The target is a PTS EIIB type-4 domain-containing protein from Bacteria candidate phyla, with this sequence: MRIVRIDDRLIHGQVIVGWVKKLGLDSLILLHNEMDNDIIELYAGMLEEEIDFTSIDISKSDITCKANAIYVAESLNLLYDFKEKLTAIKFDLFNFGGLRTKVGKEKILDFIYMDKTEMERTLELSSLLNTKINAQELPESDHFNILKIIKERL

The starting design is a minibinder of 75 residues: LAELIRKIKEKLKEVKPSEENMIKIYKDIEKLLDESSEGSPEFKERVKELLLGFPDDPMESFKKVIEYVSEVERQ

Co-folded model of the target and the binder:
């Protein structure tokens, strides 16, 4: 199983306990653009040794394909900016876990805010990846058809 | 100032950014700042301020401290 999750808090209890441990995933991949190495080390220190942690600067490297993994990105715009690199990987789920910055953005869900550009990019990226997409904070939480909501707003 | 910044970064990496660790790490950083002759009072106060800036998200507080001290070091 391969999941790509957008979460503006990146790695926290919902990801570690709620997704990685609950689903028995082996790997967590942090996707970033030139993130400070000291900050990457902070994220690495949050994980137990059993979880394979990898960080990938997607501005400089192709994305490594790992089975039974979750890929975490801070924003939709990061994934969109490097969308061609994502096509090398078949994801089973494209998950919106959190985009909570409200300034200049519309409320899509309690935990998802987007501007018009982000909504348009979501539609394009969803079509390109051709995979199941949802908005869901935890695996046991209600999941939402974020594409339907976005299409009604545009 | 580079030595003080290096020590601040090391202290932040020694523990997980969790509520249970925040009191200990804050006291460790405060002691480090108080004992150092490096850094202005403004710098030291800003570090302490940022470390408590996100009480519900300790990881964000740690990130803000690292971002600040790294920016100061580049100047």
């Amino acid at each position: 199983m391969r999941i790509v999750r957008i979460d503006d808090r990146l790695i926290h209890g919902q990801v570690i306990v709620g997704w990685v441990k609950k689903l028995g995933l082996d790997s967590l991949i942090l996707l970033h653009n030139e993130m400070d190495n000291d900050i990457i080390e902070l994220y690495a220190g949050m994980l137990e040794e059993e979880i394979d942690f990898t960080s990938i600067d997607i501005s400089k490297s192709d994305i490594t394909c790992k089975a039974n993994a979750i890929y975490v990105a801070e924003s939709l715009n990061l994934l969109y900016d490097f969308k061609e690199k994502l096509t090398a990987i078949k994801f089973d789920l494209f998950n919106f876990g959190g985009l909570r910055t409200k300034v200049g953005k519309e409320k899509i869900l309690d935990f998802i805010y987007m501007d018009k550009t982000e909504m348009e990019r979501t539609l394009e990226l969803s079509s390109l990846l051709n995979t199941k997409i949802n908005a869901q904070e935890l695996p046991e939480s209600d999941h939402f058809n974020i594409l339907k909501i976005i299409k009604e707003r545009l | 100032l580079a030595e003080l910044i290096r020590k601040i970064k090391e202290k932040l990496k020694e523990v997980k950014p969790s509520e249970e660790n925040m009191i200990k790490i804050y006291k460790d950083i405060e002691k480090l700042l108080d004992e150092s002759s490096e850094g202005s009072p403004e710098f030291k106060e800003r570090v302490k301020e940022l470390l408590l800036g996100f009480p519900d998200d300790p990881m964000e507080s740690f990130k803000k401290v690292i971002e600040y001290v790294s920016e100061v070091e580049r100047q």

The site centres on a target helix that presents a hydrophobic patch of Ile39, Leu42, Tyr43 and Met46. Charged target residues border it, including Asp38 and Glu41 on the helix and Arg9, Asp36 and Glu74 in loops. All structures and outcomes here are computed, and none has been tested by experiment. Each step makes substitutions in the working design, the best binder so far, and is compared with it.

## Step 1: positions 1, 18 and 52

Q: Leucine 1 goes to methionine, serine 18 to alanine and leucine 52 to glutamine. None of these binder residues holds a steady contact with the target. Is the variant a weaker or stronger partner?

A: Stronger, by prediction, and it becomes the working design. The new residues make no steady contact either. Elsewhere, binder Val15, Met22 and Glu67 now rest against target Leu42, Met46 and Ile39 respectively, while binder Lys13 keeps only its salt bridge to target Glu41. The binder may settle differently, but no single substitution can be credited.

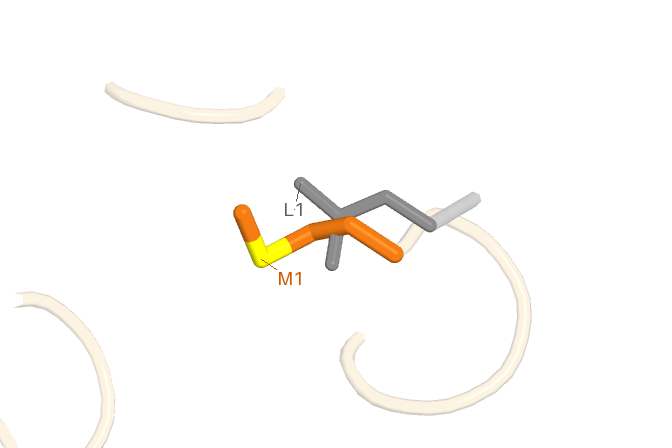
Leucine 1 to methionine, with the old side chain gray and the new one orange; target residues, blue in these close-ups, are too distant to appear. Only one of the repeated predictions is pictured each time, with dashes for its possible hydrogen bonds; the text follows the consensus of the predictions, so the two can differ.

## Step 2: position 66

Q: Binder Ile66, on helix 4, lies against target Asp38, Ile39 and Leu42. Does the design bind better with isoleucine 66 to valine?

A: No, predicted binding is far worse, so isoleucine stays. Valine still meets Asp38 and Ile39 but loses Leu42. Being one carbon smaller, it probably leaves a gap in the hydrophobic packing.

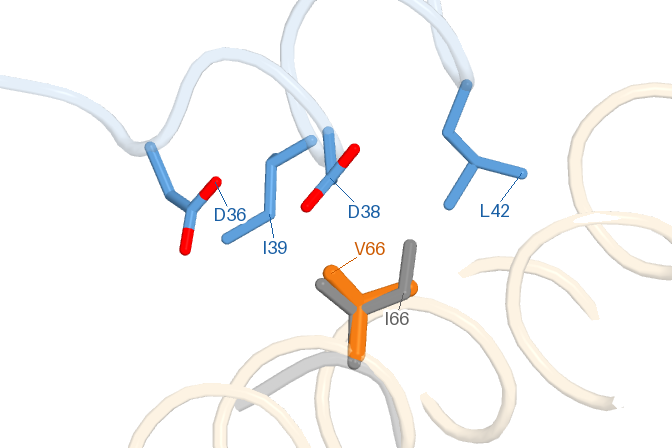
Isoleucine 66 to valine, beside target Asp36, Asp38, Ile39 and Leu42.

## Step 3: positions 12, 16 and 22

Q: Binder Leu12 grazes target Leu42, binder Lys16 brushes target Gly45 and Met46, and binder Met22 rests on Met46. Do leucine 12 to histidine, lysine 16 to phenylalanine and methionine 22 to glutamine leave binding intact?

A: No, they greatly impair predicted binding and are dropped. No reliable bound arrangement emerges. Making two hydrophobic side chains polar may contribute, though their effects cannot be separated from that of the phenylalanine.

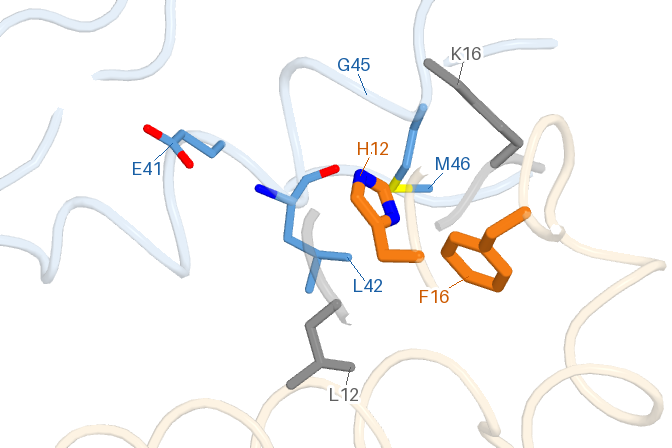
Lysine 16 to phenylalanine and leucine 12 to histidine, with target Glu41, Leu42, Gly45 and Met46.

## Step 4: position 70

Q: Binder Ser70, on helix 4, forms a hydrogen bond with target Asp36. Is serine 70 to asparagine expected to increase affinity?

A: No; little change is expected, and serine stays. Asparagine hydrogen-bonds to both target Asp36 and Asp38, while binder Lys9 stops packing against Asp38. An added bond at this polar edge may gain little because it competes with water.

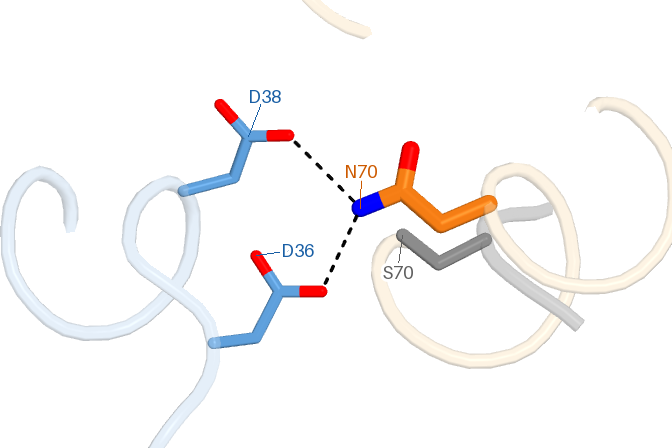
Serine 70 to asparagine, beside target Asp36 and Asp38.

## Step 5: position 41

Q: Binder Pro41, in helix 3, has no lasting contact with the target. Does proline 41 to glutamate make a weaker or stronger partner?

A: Neither, by prediction, and the working design is unchanged. The glutamate does not engage the target either, which probably explains the tolerance.

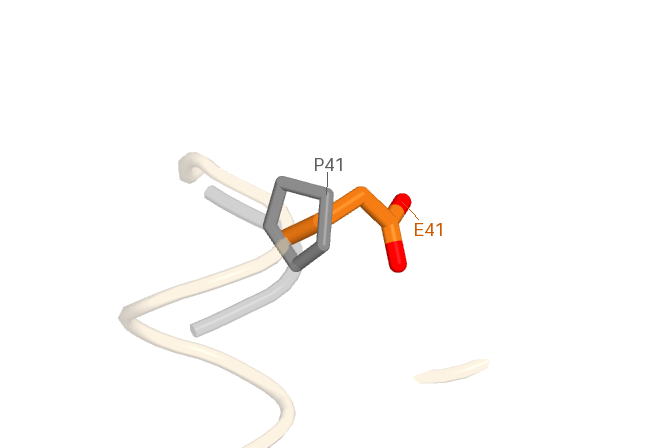
Proline 41 to glutamate, with no target residue near enough to draw.

## Step 6: positions 13, 57 and 62

Q: Binder Lys13 and Asp57 form salt bridges with target Glu41 and Arg9 respectively, and binder Phe62 presses on target Leu42. Is binding better with lysine 13 to phenylalanine, aspartate 57 to tryptophan and phenylalanine 62 to serine?

A: No, it is computed to be far worse, and none is kept. Phe13 lies against target Asp38 and Glu41, Trp57 against Arg9 and Ser62 against Leu42, but both salt bridges vanish. Binder Lys16 gains a hydrogen bond to the backbone of target Gly45, while binder Val15, Met22 and Ile66 each lose some packing. Lost charge pairing and thinner cover over Leu42 are both plausible causes.

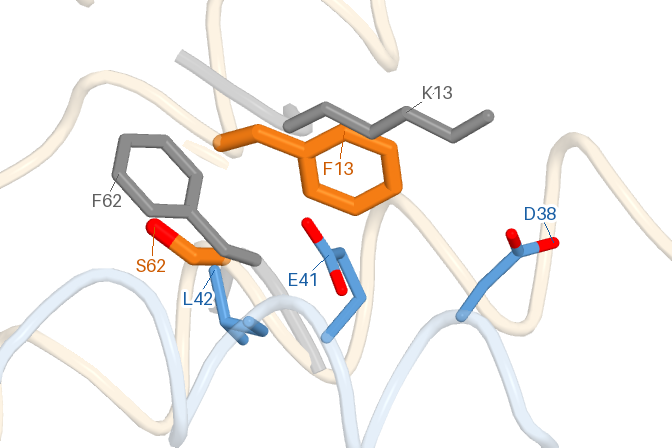
Lysine 13 to phenylalanine and phenylalanine 62 to serine, with target Asp38, Glu41 and Leu42.

## Step 7: position 19

Q: Binder Glu19, in helix 2, makes no consistent target contact. Does glutamate 19 to isoleucine leave binding intact?

A: No, modelled binding is severely impaired, so glutamate stays. The variant cannot be placed on the target with confidence, and the contacts do not explain why.

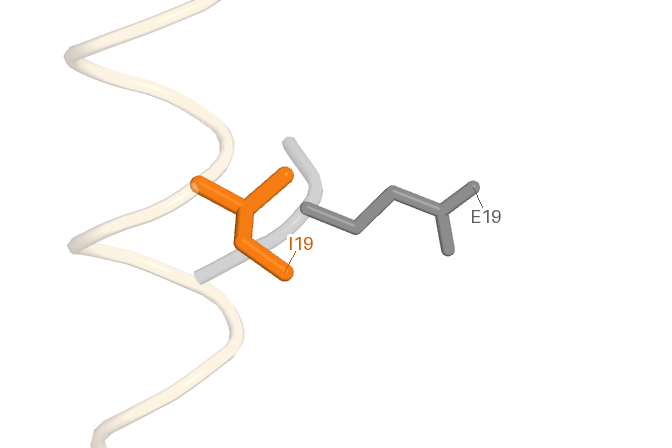
Glutamate 19 to isoleucine, overlaid on the working design's pose, with no target residue near enough to draw.

## Step 8: positions 12, 62 and 67

Q: Binder Leu12 skims target Leu42, binder Phe62 sits against it, and binder Glu67 leans on target Ile39. Are leucine 12 to isoleucine, phenylalanine 62 to valine and glutamate 67 to arginine expected to increase affinity?

A: No; a large decrease is expected, and the set is discarded. The modelled complex is too uncertain to give contacts. Less bulk over Leu42 could be responsible, as could the reversed charge or two new beta-branched residues, which suit helices less well.

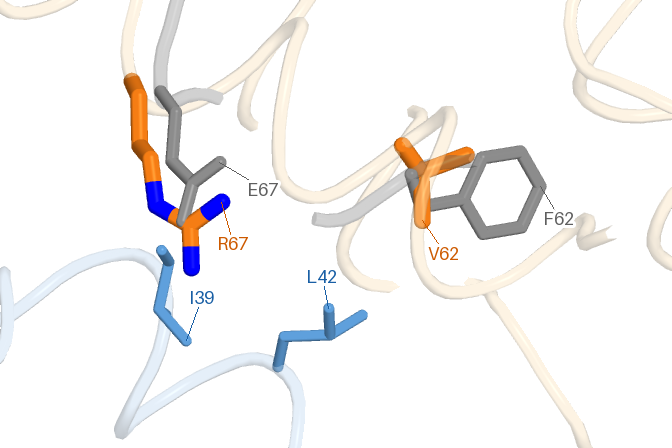
Glutamate 67 to arginine and phenylalanine 62 to valine, with target Ile39 and Leu42.

## Step 9: positions 12, 17 and 67

Q: Leucine 12 goes to alanine, proline 17 to asparagine and glutamate 67 to arginine. The old binder residues touch target Leu42 (lightly), Met46 and Ile39 respectively. Is this a weaker or stronger partner?

A: Much weaker, by prediction, and it is set aside. No dependable binding mode is found. Alanine may leave a cavity and asparagine may loosen the loop beside target Met46, but the arginine could also be at fault.

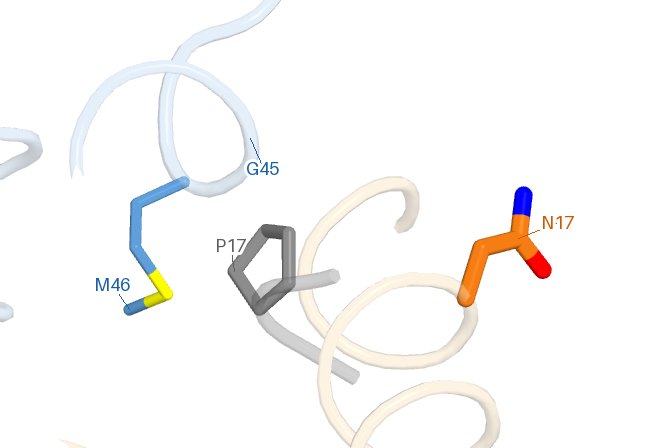
Proline 17 to asparagine, overlaid on the working design's pose, with target Gly45 and Met46.

## Step 10: positions 13, 59 and 63

Q: Binder Lys13 pairs with target Glu41, and binder Met59 nestles among target Leu42, Tyr43 and Met46. Binder Lys63 lies along target Ile39 and pairs with target Glu74. Is binding better with lysine 13 to asparagine, methionine 59 to tryptophan and lysine 63 to asparagine?

A: No, the prediction is far worse, and the working design stands. The binder's placement becomes uncertain. Asparagine cannot maintain either salt bridge, and a rigid tryptophan may not fit where flexible methionine does.

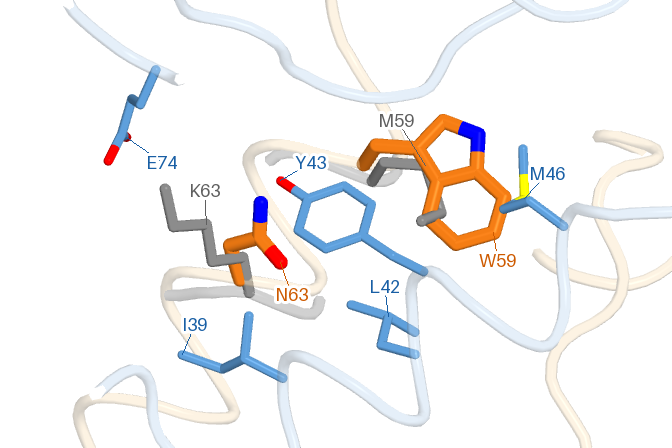
Methionine 59 to tryptophan and lysine 63 to asparagine, overlaid on the working design's pose, with target Ile39, Leu42, Tyr43, Met46 and Glu74.

## Step 11: position 17

Q: Binder Pro17, in the loop after helix 1, rests on target Met46. Does proline 17 to leucine leave binding intact?

A: No, predicted binding suffers heavily, so proline stays. No convincing complex emerges. Since leucine is also hydrophobic, proline's compact shape or its restraint on the backbone probably matters.

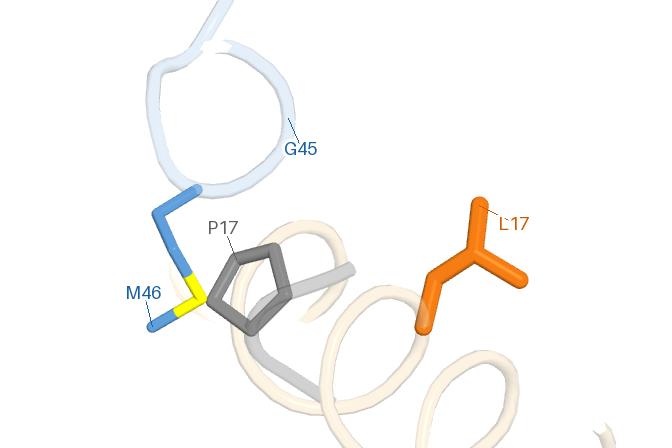
Proline 17 to leucine, overlaid on the working design's pose, with target Gly45 and Met46.

## Step 12: positions 12, 16 and 67

Q: Binder Leu12 just reaches target Leu42, binder Lys16 grazes target Gly45 and Met46, and binder Glu67 rests on target Ile39. Are leucine 12 to proline, lysine 16 to asparagine and glutamate 67 to aspartate expected to increase affinity?

A: No; a steep decrease is expected, and all are dropped. The new contacts cannot be assigned reliably. Proline may disrupt helix 1, though this step does not isolate it.

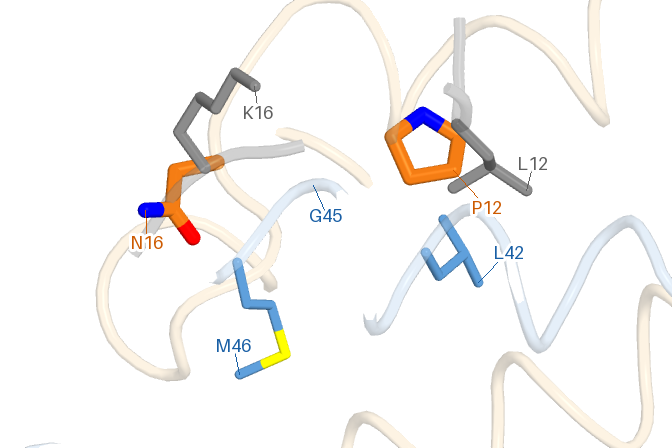
Lysine 16 to asparagine and leucine 12 to proline, with target Leu42, Gly45 and Met46.

## Step 13: position 12

Q: Binder Leu12, in helix 1, makes only glancing contact with target Leu42. Does leucine 12 to tryptophan alone give a weaker or stronger partner?

A: Far weaker, by prediction, so leucine stays. The variant finds no well-defined position on the target. Leucine may help pack the binder's own helices, in a space unsuited to a large ring.

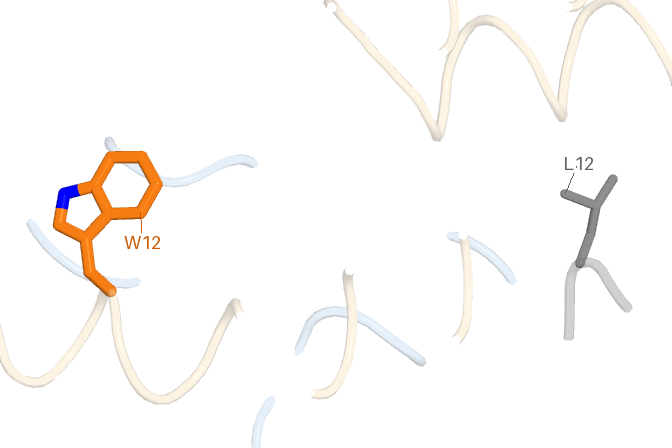
Leucine 12 to tryptophan, overlaid on the working design's pose, with no target residue near enough to draw.

## Step 14: positions 9, 16 and 59

Q: Binder Lys9 packs and forms a salt bridge with target Asp38, binder Lys16 skims target Gly45 and Met46, and binder Met59 covers target Leu42, Tyr43 and Met46. Is binding better with lysine 9 to leucine, lysine 16 to serine and methionine 59 to glutamate?

A: No, modelled binding is much worse, and none is kept. Leu9 touches Asp38 without a salt bridge, Ser16 keeps the faint contacts, and binder Val15 gains Met46. Glu59 retains Tyr43 and Met46 but trades Leu42 for target Ile11 and His12, hydrogen-bonding to the backbone of target His12 and Gly13. Those bonds probably cannot repay a lost salt bridge and a charge set against the hydrophobic patch.

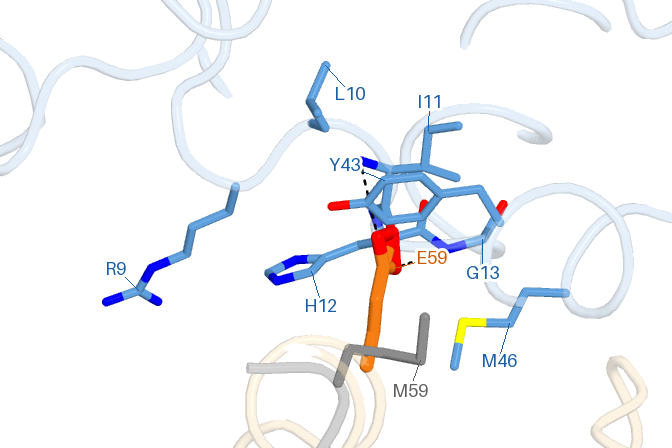
Methionine 59 to glutamate, with target Arg9, Leu10, Ile11, His12, Gly13, Tyr43 and Met46.

## Step 15: positions 16, 62 and 66

Q: Binder Lys16 brushes target Gly45 and Met46. Binder Phe62 and Ile66 both press on target Leu42, and Ile66 also meets target Asp38 and Ile39. Do lysine 16 to leucine, phenylalanine 62 to isoleucine and isoleucine 66 to threonine leave binding intact?

A: No, computed binding falls sharply, and the set is dropped. There is no trustworthy pose to inspect. Shrinking both side chains over Leu42 is a likely cause, consistent with step 2.

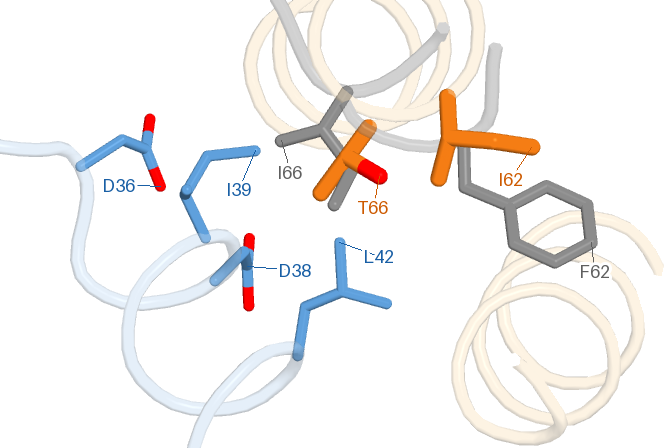
Isoleucine 66 to threonine and phenylalanine 62 to isoleucine, with target Asp36, Asp38, Ile39 and Leu42.

## Step 16: positions 16, 22 and 62

Q: Binder Lys16 lightly meets target Gly45 and Met46, while binder Met22 and Phe62 sit against target Met46 and Leu42 respectively. Are lysine 16 to arginine, methionine 22 to lysine and phenylalanine 62 to tryptophan expected to increase affinity?

A: No; a large decrease is expected, and the working design stands. Arg16 grazes only Met46, Trp62 still meets Leu42, and Lys22 has no steady contact, although binder Val15 now reaches Met46. Losing methionine's hydrophobic contact may be costly, and tryptophan may crowd its neighbours.

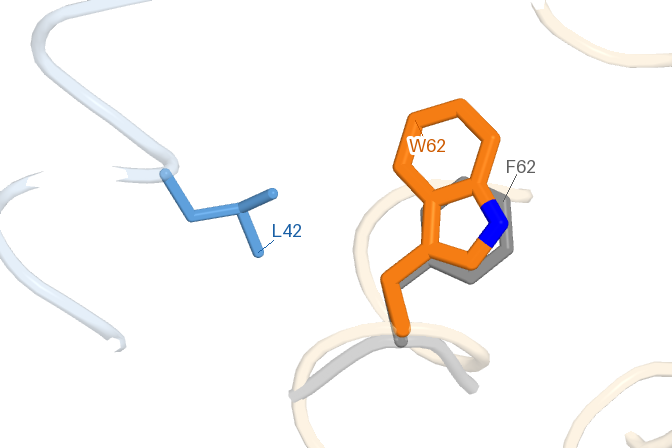
Phenylalanine 62 to tryptophan, beside target Leu42.

## Step 17: position 57

Q: Binder Asp57, in the loop before helix 4, forms a salt bridge with target Arg9. Does aspartate 57 to glutamate make a weaker or stronger partner?

A: Apparently neither, as modelled, so aspartate stays. Glutamate keeps the salt bridge, suggesting that this spot accepts an acidic side chain of either length.

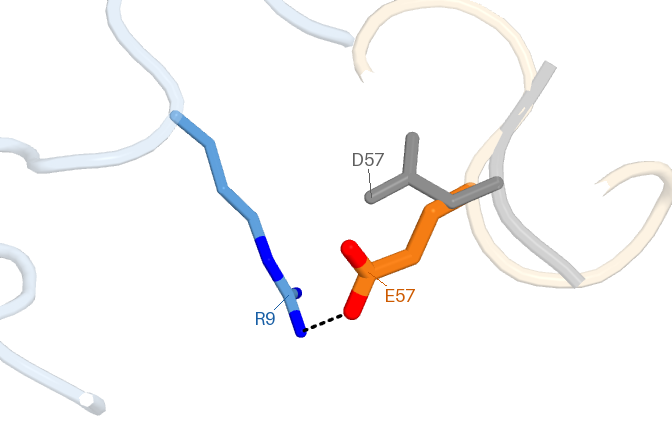
Aspartate 57 to glutamate, beside target Arg9.

## Step 18: position 63

Q: Binder Lys63, on helix 4, lies against target Ile39 and forms a salt bridge with target Glu74. Does the design bind better with lysine 63 to arginine?

A: Yes, predicted binding is better, and this becomes the working design. Arginine keeps both interactions and adds packing and a hydrogen bond with target Tyr43. Its longer reach and broad guanidinium group probably let it engage Tyr43 and Glu74 at once.

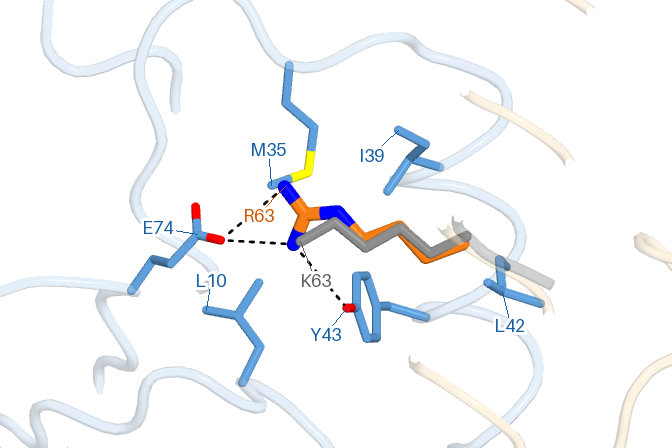
Lysine 63 to arginine, with target Leu10, Met35, Ile39, Leu42, Tyr43 and Glu74.

## Step 19: position 66

Q: With Arg63 in the binder, its Ile66 still contacts target Asp38, Ile39 and Leu42. Does isoleucine 66 to valine leave binding intact in this setting?

A: No, predicted binding is greatly impaired, so isoleucine stays. Valine again keeps Asp38 and Ile39 but loses Leu42. Binder Ser70 shifts its hydrogen bond from target Asp36 to Asp38, and binder Arg74 gains a salt bridge with Asp36. These polar contacts seem unable to replace the missing packing.

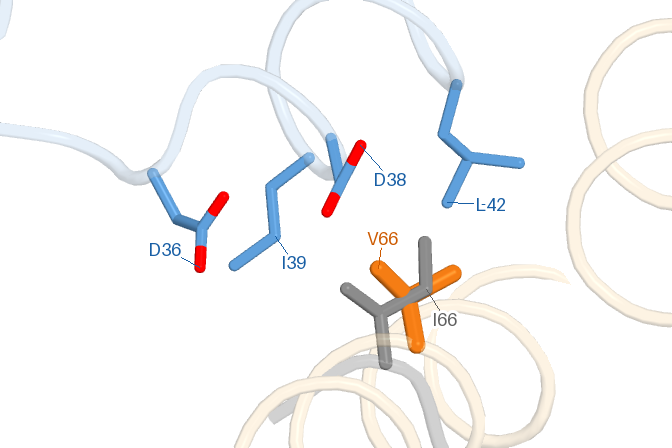
Isoleucine 66 to valine, with target Asp36, Asp38, Ile39 and Leu42.

## What this target wants

The best design comes from step 18 and is predicted to bind far better than the start. It carries leucine 1 to methionine, serine 18 to alanine, leucine 52 to glutamine and lysine 63 to arginine.

Its sequence is: MAELIRKIKEKLKEVKPAEENMIKIYKDIEKLLDESSEGSPEFKERVKELLQGFPDDPMESFRKVIEYVSEVERQ

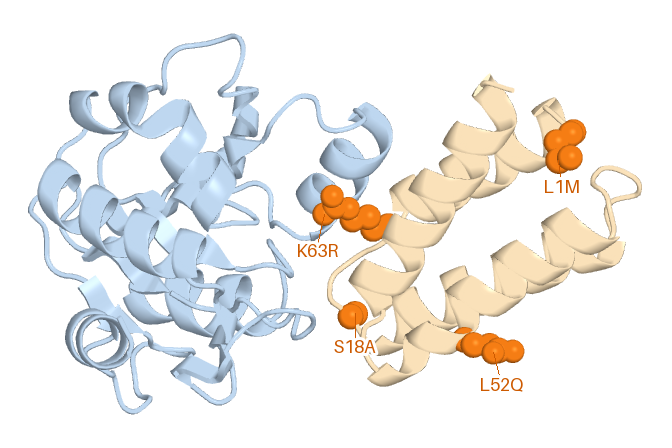
The whole final complex, with the target pale blue, the binder pale orange and side chains that differ from the start as orange spheres.

The predictions favor close hydrophobic packing over target Ile39, Leu42, Tyr43 and Met46. Binder Met59, Phe62 and Ile66 supply it from helix 4, supported by Val15, Pro17, Met22 and Glu67. Single substitutions support isoleucine at 66 and proline at 17, whereas the case for Met22, Met59 and Phe62 rests on contacts and combined changes.

Around that patch, the favored design matches charges: binder Lys9 with target Asp38, binder Lys13 with target Glu41, and either acidic residue at 57 with target Arg9. Arginine is preferred at 63, where it reaches target Tyr43 and Glu74. Serine and asparagine serve about equally at 70, beside target Asp36.

The predictions argue against shrinking binder Ile66 or replacing Pro17 and, less directly, against removing salt bridges or making the hydrophobic contacts polar. Extra polar contacts at the edge do not appear to offset lost central packing. Sparse contact is also no guarantee that a binder position is free to change: glutamate is tolerated at 41, but tryptophan at 12 and isoleucine at 19 each sharply reduce predicted binding.